# A nanobody against an Akkermansia PTS EIIA domain

A histidine on a strand of the target marked this binding site, with arginines close by and a largely hydrophobic helix face alongside. The target was a PTS EIIA type-2 domain-containing protein from Akkermansia, and the binder was a nanobody (VHH). All structures and effects described here came from a structural model and remain plausible predictions that no experiment has checked.

Target sequence: MENQKPSEDPVADNLQIHVRTFQPSTTQAQALETLTDSMAEVLDDRQLRHIKNAVLLREETQTTYLDHGLAVPHGRTSALDSMQVTVGISPEGVLWPDDSRNAHLIVMLGVPAAMVTGYLTTMQKLLRWHKNAPLGPNGEWTGDEASLLASLQQALQ

Starting nanobody: QLQLVESGGGLVQAGGSLRLSCTASGFMSRAGWFRQGPGKEREFVASISSSGTSTYYADSVKGRFTISRDNAKNTLYLQMNSLKSEDTAVYYCATGPGDGTSVYIPIFYDYWGKGTRVTVSS

Predicted structure:
């Protein structure tokens, strides 16, 4: 069965994942801004403007809070050439206002508009990873940034 | 930016019917209906493929609800019959690229309407 050789997942081969820990009292807006700004290491100013706008519009359309402390803010845009992943850890939790629940793990995806299969596959892998991740009772990551990075890189390959 | 606008919600007695519409500013790929009741997570109701040939329904609505689309009008419909009080919710129209098991999960739908309220009284 042909599963479109991209299922070997070129995202994993070129995936650059940035992880950071948020300070207490970080708001959703601050978290989203910080995570998109982290993409500046690989994106130019135009690309950054497009992905920031796409993420904000997507969040306004329908919350990206999923379950058990996980939020997956994301944006799809033709301005991107490759998948971007930036991750925030929040021990205190970042309130997702529309859900009235805290996100302790925030995985942001910047997605090229043409990358449909890769986007769907990455999201499915992330959901499976989260279901089995070593999380605390509120969904908080129990390790450090390096261990989260290693765990996610393995899962999203 | 694709925009989706729901209409047709309202107050209806149990056993009654309503027809919801969702007009899009352009073509919808896979399209579906989700609903969110008070204090509940948003849940899948029904989904229809871009061509209109494949449909999926939540078990709780099978046989009572029918999803359809008119691609010439960029419009999605939900015919709701034999309504029950547990159908009370805000109903949302959505579209996205998913297939298979991803048709049931909200995160895979990238464009959403603002919802239309359905209240079923006993």
């Amino acid at each position: 069965m042909e599963n479109q050789k991209p299922s070997e997942d070129p995202v994993a081969d070129n995936l650059q994942i940035h992880v950071r820990t948020f300070q207490p009292s970080t708001t959703q807006a601050q978290a989203l801004e910080t995570l998109t700004d982290s993409m500046a290491e690989v994106l130019d100013d135009r690309q950054l403007r497009h992905i920031k706008n796409a993420v904000l519009l997507r969040e306004e359309t329908q919350t990206t809070y999923l379950d058990h402390g996980l939020a997956v803010p994301h944006g799809r845009t033709s301005a991107l050439d490759s998948m971007q992943v930036t991750v925030g850890i929040s021990p205190e939790g970042v309130l997702w206002p529309d859900d009235s629940r805290n996100a302790h793990l925030i995985v942001m995806l910047g997605v090229p508009a043409a990358m449909v299969t890769g986007y769907l596959t990455t999201m499915q892998k992330l959901l499976r990873w989260h279901k089995n991740a070593p999380l605390g009772p509120n969904g908080e990551w129990t390790g450090d940034e390096a261990s989260l990075l290693a765990s996610l890189q393995q899962a999203l390959q | 930016q694709l925009q989706l606008v729901e209409s047709g919600g309202g107050l209806v007695q149990a056993g009654g019917s309503l027809r919801l519409s969702c007009t899009a500013s352009g073509f919808m790929s896979r399209a579906g209906w989700f609903r969110q009741g008070p204090g509940k997570e948003r849940e899948f109701v029904a989904s229809i493929s871009s061509s209109g040939t494949s449909t999926y329904y939540a078990d709780s609505v099978k046989g009572r609800f029918t999803i359809s689309r008119d691609n010439a009008k960029n419009t999605l419909y939900l015919q709701m019959n034999s309504l029950k009080s547990e159908d009370t919710a805000v109903y949302y129209c959505a579209t996205g690229p998913g297939d298979g098991t991803s048709v049931y999960i909200p995160i895979f739908y990238d464009y959403w309407g603002k919802g239309t309220r359905v209240t079923v009284s006993s």

Residues are numbered sequentially along each chain, without an antibody numbering scheme. The nanobody engaged the target mostly through its long CDR3 loop. Its I107 lay against target T64, L66, H74 and M123, its F108 covered the helix at L120, M123, Q124 and L127, and its D110 formed salt bridges with target R58 and R76. Each round mutated the current lead, the best design up to that point.

## CDR3 along the target helix

Round 1 introduced G100T/F108L into CDR3, and the pair was predicted to be very helpful. Glycine had made no lasting contact, whereas threonine hydrogen-bonded to target Q124. Binder S102 also gained a bond to Q124, and binder P97 came to rest against target R76. Leucine kept only M123 of the helix residues that phenylalanine had covered. The new polar contacts may have outweighed the lost packing, but neither mutation was tested alone. Both were carried forward.

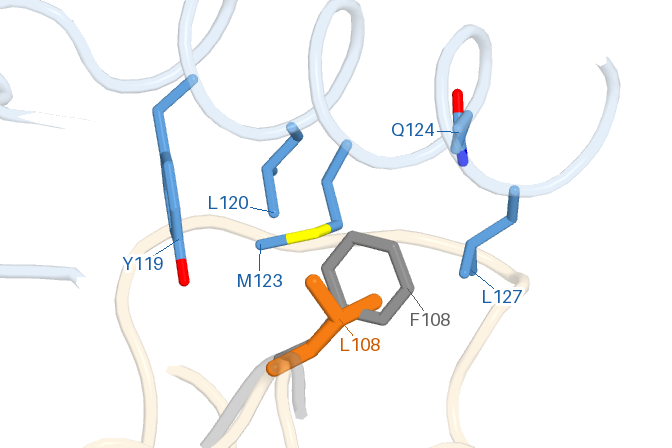
F108L beside target Y119, L120, M123, Q124 and L127, with the old side chain in gray, the new one in orange and target residues in blue. Here and below, any dashes link polar atoms that lie close in one sampled model; a bond that most other predictions lack is treated as absent in the text.

In round 2, L108E was predicted to be very harmful. Leucine had touched target M123, but with glutamate the model could not place the nanobody reliably. A carboxylate is costly to remove from water, and this greasy surface probably offered little in return.

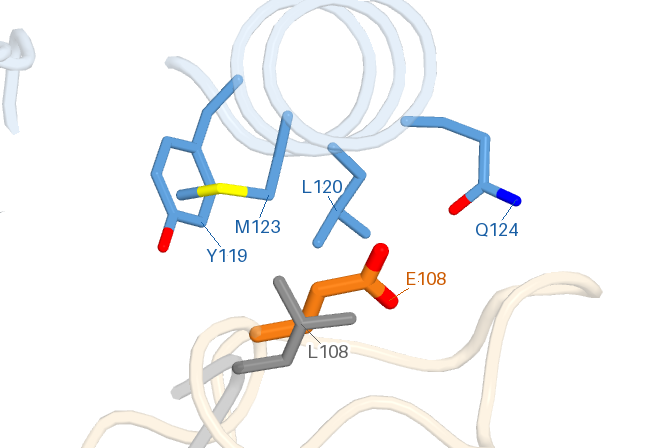
L108E with target Y119, L120, M123 and Q124.

Round 3 tried G98L/S102K, which also came out as strongly harmful in the prediction. Binder G98 had only grazed target V116 and L120, and S102 had bonded to target Q124. The variant had no dependable binding pose. Leucine may have crowded the loop, or lysine may have disrupted the Q124 contact, but the two effects could not be separated.

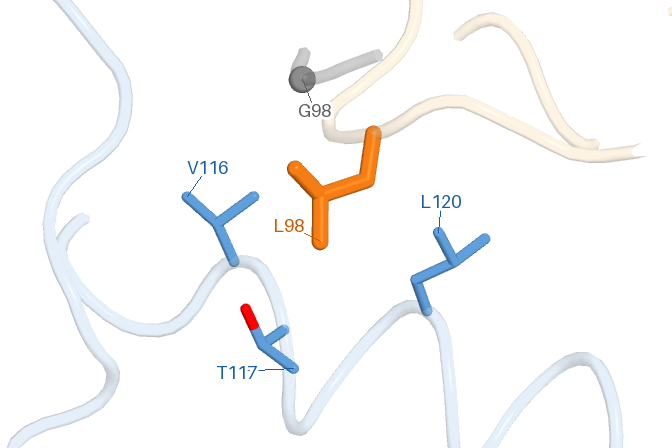
G98L near target V116, T117 and L120.

## The middle of the site

The prediction for round 4, I107V/L108F, was a very harmful effect. Phenylalanine regained its broad coverage of the helix. Valine, one carbon smaller than isoleucine, kept target T64, L66 and M123 but no longer reached V72 or H74. Binder T100 also lost its bond to target Q124, and binder I105 left target L127. An underfilled pocket at position 107 was one plausible cause, though the paired mutation left this open.

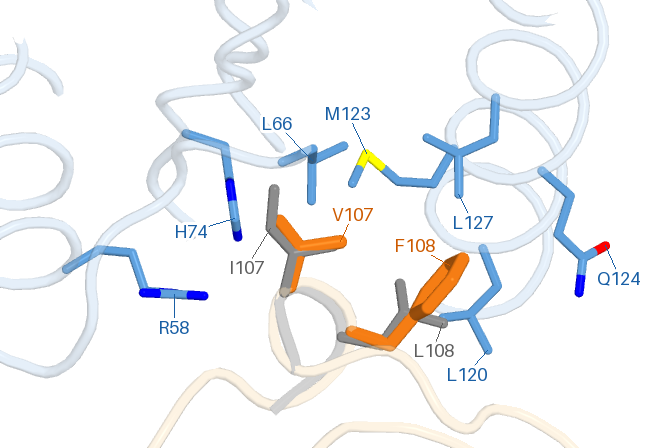
I107V/L108F among target R58, L66, H74, L120, M123, Q124 and L127.

Round 5 combined P106Y/D110Q and was predicted to do great harm. Proline had just brushed target R58, while tyrosine lay against T63 and L66 and hydrogen-bonded to the backbone of Y65. Glutamine still bonded to target R76 but, being neutral, gave up aspartate's salt bridges to R58 and R76. The bond to target H74 went too. The added contacts apparently could not make up for the missing charge, although tyrosine may have carried a cost of its own.

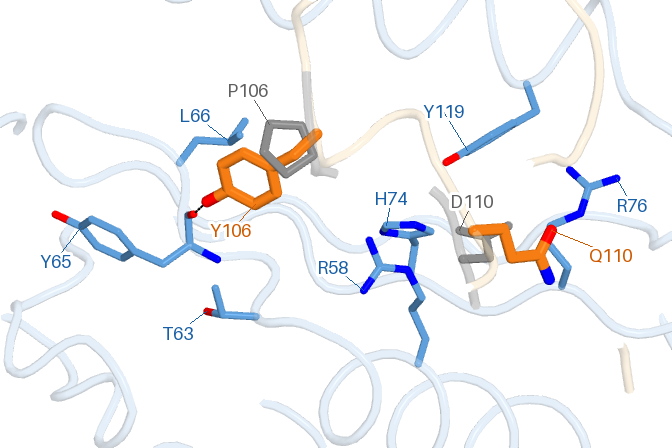
P106Y/D110Q with target R58, T63, Y65, L66, H74, R76 and Y119.

## The rim near target L120

R30W, in CDR1, was the mutation in round 6 and was predicted to be harmful. Arginine had made only glancing contact with target L120, and tryptophan found no stable partner. The contacts changed in CDR3 instead: binder T100 and S102 lost their bonds to target Q124 as binder T101 gained one, I105 left target L127, and L108 picked up target Y119 and L120. The bulky ring may have acted indirectly by shifting that loop.

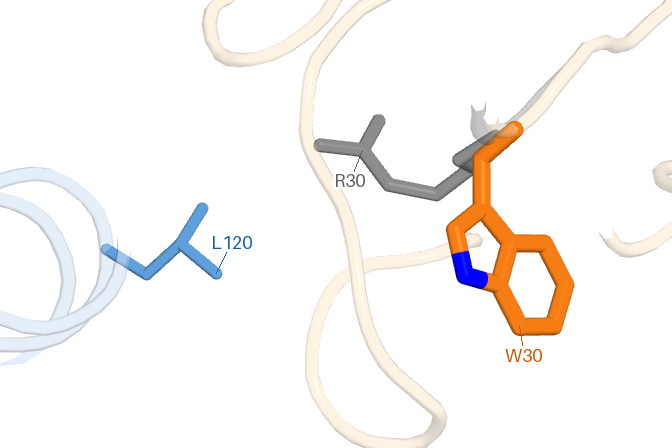
R30W and target L120.

Round 7 made D99I/Y111L, with a severely harmful predicted result. Binder D99 had scarcely met target L120, and Y111 had scarcely met target T61, yet the variant could not be docked with confidence. Such light contacts did not explain the result. One or both residues may have supported the shape of CDR3.

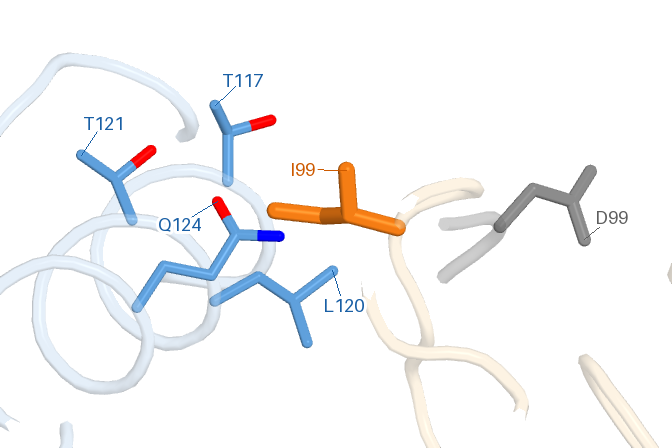
D99I, laid onto the earlier design's pose, near target T117, L120, T121 and Q124.

## Around target H74 and M123

In round 8, the model rated I107L/L108N as very harmful. Leucine at 107 touched the same pocket residues as isoleucine, but its backbone bonded to target Y119 instead of R58. Asparagine at 108 met target L120 in place of M123. Binder P97 lost its packing against target R76 and Y119, and T100 lost its bond to target Q124. Altered branching, a polar amide on a hydrophobic surface, or both may have reseated the loop.

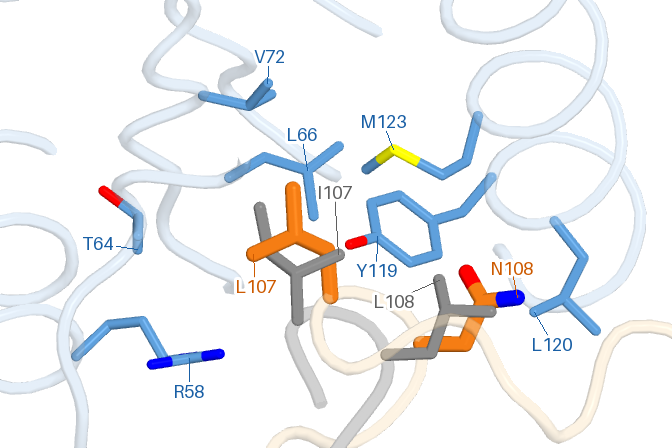
I107L/L108N with target R58, T64, L66, V72, Y119, L120 and M123.

Round 9 tested L108H alone, and it was predicted to be highly harmful. Leucine's contact with target M123 gave way to an uncertain pose. Histidine is aromatic but polar, so the result suggested, as glutamate had, that this position needed a nonpolar side chain.

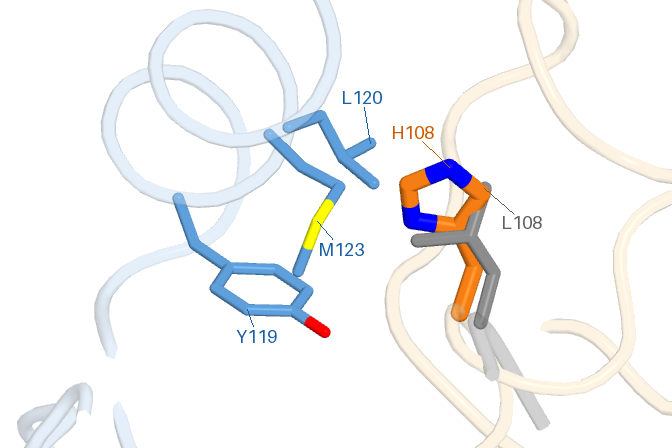
L108H beside target Y119, L120 and M123.

D110H followed in round 10 and was likewise predicted to be very harmful. Histidine lay against target R58, R76 and Y119 and hydrogen-bonded to H74 and Y119. However, aspartate's salt bridges disappeared, as did the backbone bond from binder Y109 to target R58. Together with round 5, this implied that packing and hydrogen bonds were a poor substitute for negative charge beside the arginines. The round 1 design remained the current lead.

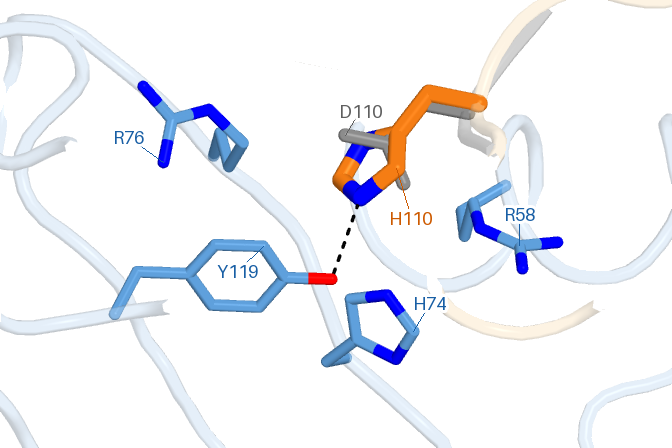
D110H among target R58, H74, R76 and Y119.

Round 11 paired P106A/L108F, a combination predicted to be helpful. Alanine, like proline, only skimmed target R58, while phenylalanine extended the contact from M123 to L120, Q124 and L127. Binder D110 gained a hydrogen bond to target Y119 and lost its salt bridge with R76, so that bridge seemed dispensable. Broader packing was a likely benefit, though removing proline's backbone constraint may also have mattered. The contrast with round 4 cast further suspicion on I107V. This variant became the current lead.

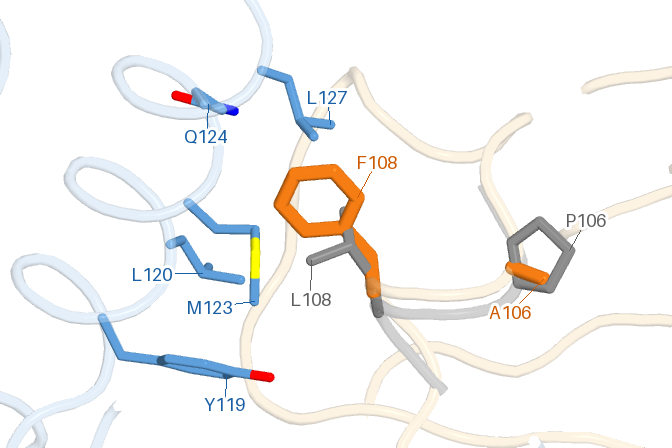
P106A/L108F with target Y119, L120, M123, Q124 and L127.

For I107N in round 12, the predicted effect was very harmful. Isoleucine had nestled against target T64, L66, H74 and M123, with its backbone bonded to R58. Asparagine yielded no trustworthy pose. The two side chains are not far apart in size, so burying a polar amide was the probable difficulty.

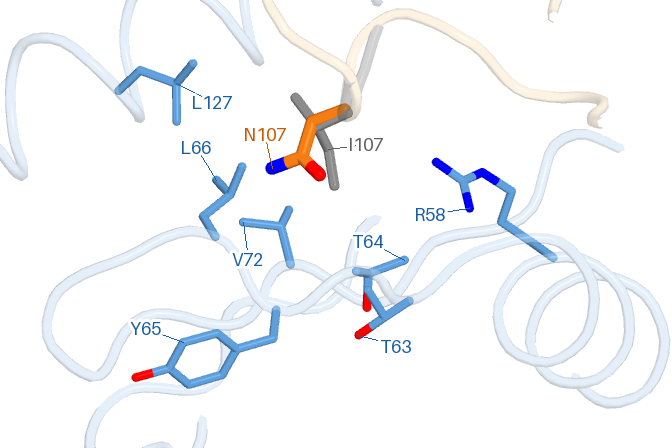
I107N, laid onto the earlier design's pose, near target R58, T64, L66 and V72.

Round 13 brought F108R, which was predicted to be strongly harmful. The phenyl ring had spanned target L120, M123, Q124 and L127, and with arginine the model settled on no convincing complex. A charge of either sign thus appeared unsuited to this position.

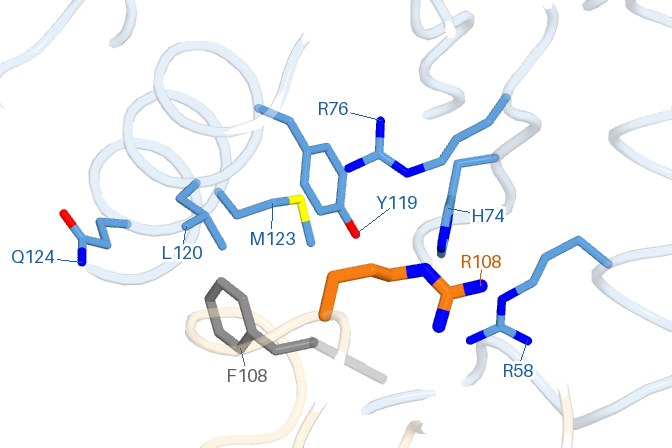
F108R with target R58, H74, R76, Y119, L120, M123 and Q124.

T100L/I107H, in round 14, was very harmful according to the model. Leucine removed the hydroxyl with which binder T100 could bond to target Q124, and histidine put a polar ring where isoleucine had met target T64, L66, H74 and M123. No reliable pose emerged, and either mutation could have been responsible.

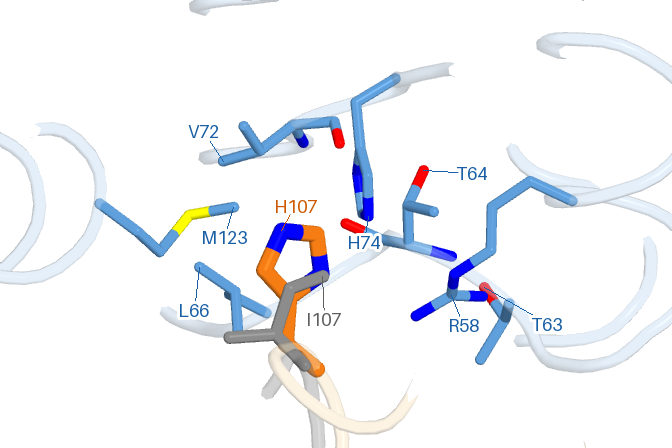
I107H, laid onto the earlier design's pose, among target R58, T64, L66, V72, H74 and M123.

## Target Q124 and the edge of the interface

Round 15 made F108Y, and the predicted harm was large. Tyrosine kept all of phenylalanine's helix contacts and added a hydrogen bond to the backbone of target Q124, while binder S102 lost its own bond to that residue. Burying the hydroxyl or disturbing S102 may have cost more than the new bond returned. The current lead kept phenylalanine.

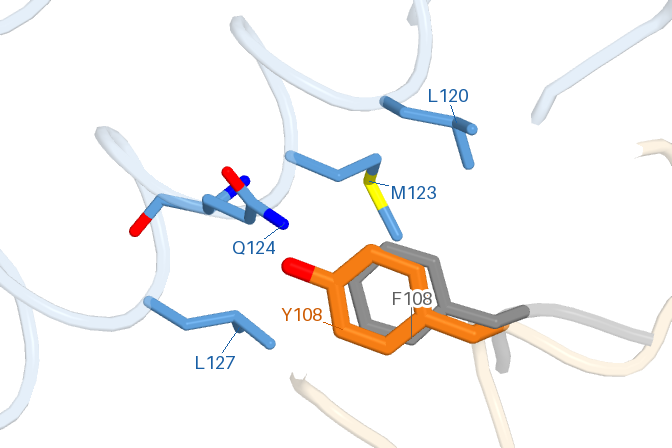
F108Y against target L120, M123, Q124 and L127.

In round 16, S102E was predicted to be helpful and was carried forward. Serine's hydrogen bond to target Q124 was replaced by packing of the longer glutamate against the same residue, and binder D110 gained contact with target Y119. Extra reach may have suited this position. Lysine is also long, but it had been tried only alongside G98L, so a preference for negative charge was not established.

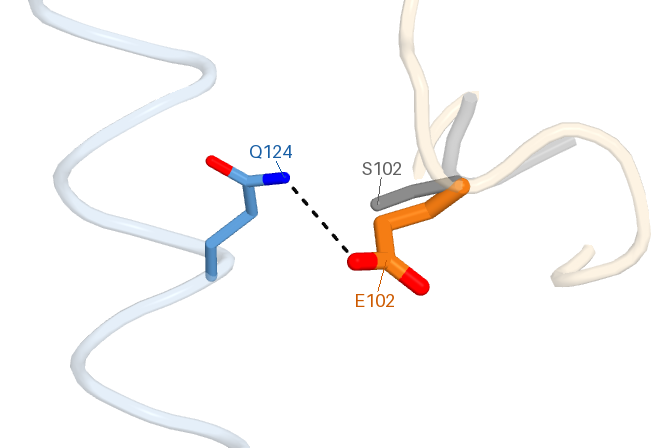
S102E beside target Q124.

Round 17 tested R30Q, which the model also judged helpful, and it joined the current lead. Neither arginine nor glutamine held a steady contact with the target, although binder T100 now lay against target L120. Direct contacts did not account for the gain. As with tryptophan in round 6, position 30 may have influenced how CDR3 sat.

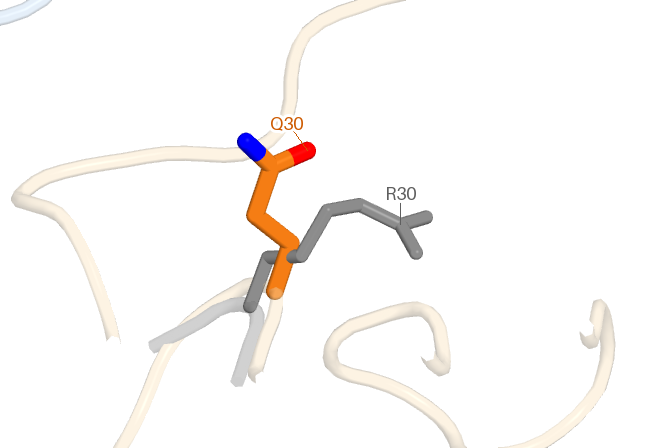
R30Q, with no target residue close enough to be drawn.

## The whole interface

The best design was the round 17 variant, carrying R30Q/G100T/S102E/P106A relative to the start, with phenylalanine back at 108. It was predicted to be far better than the starting nanobody, and its interface was modelled with confidence.

Final nanobody: QLQLVESGGGLVQAGGSLRLSCTASGFMSQAGWFRQGPGKEREFVASISSSGTSTYYADSVKGRFTISRDNAKNTLYLQMNSLKSEDTAVYYCATGPGDTTEVYIAIFYDYWGKGTRVTVSS

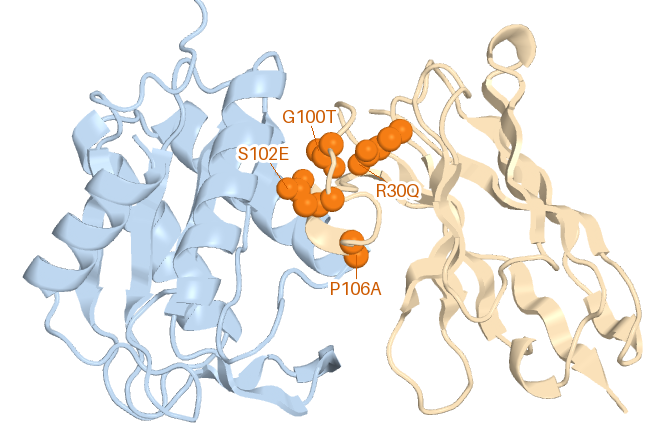
The final complex, with the target in pale blue, the binder in pale orange and side chains that differ from the start as orange spheres.

The predictions favored a binder built around three CDR3 positions. Isoleucine at 107 fitted against target T64, L66, H74 and M123. Phenylalanine at 108 covered target L120, M123, Q124 and L127, with leucine a workable alternative in an earlier lead. Aspartate at 110 paired with target R58 and hydrogen-bonded to H74 and Y119.

Around this core, the favored design placed T100 on target L120, E102 in a hydrogen bond with target Q124, and I105 on target L127. Binder P97 rested on target R76, V116 and Y119, and the backbone of Y109 bonded to target R58. The framework contributed as well, through residues that were never varied: E41 paired with target R101, R42 bonded to target Q62, and W112 lay against target T61 and Q62. Away from direct contact, glutamine at binder position 30 was preferred to arginine or tryptophan.

The predictions argued against charged or polar groups at 108, even a single hydroxyl, and against losing the negative charge at 110. Every variant that replaced I107 fared much worse, although only asparagine was tested alone. They also suggested caution with lightly contacting loop residues such as G98, D99 and Y111, which may hold the core side chains in place.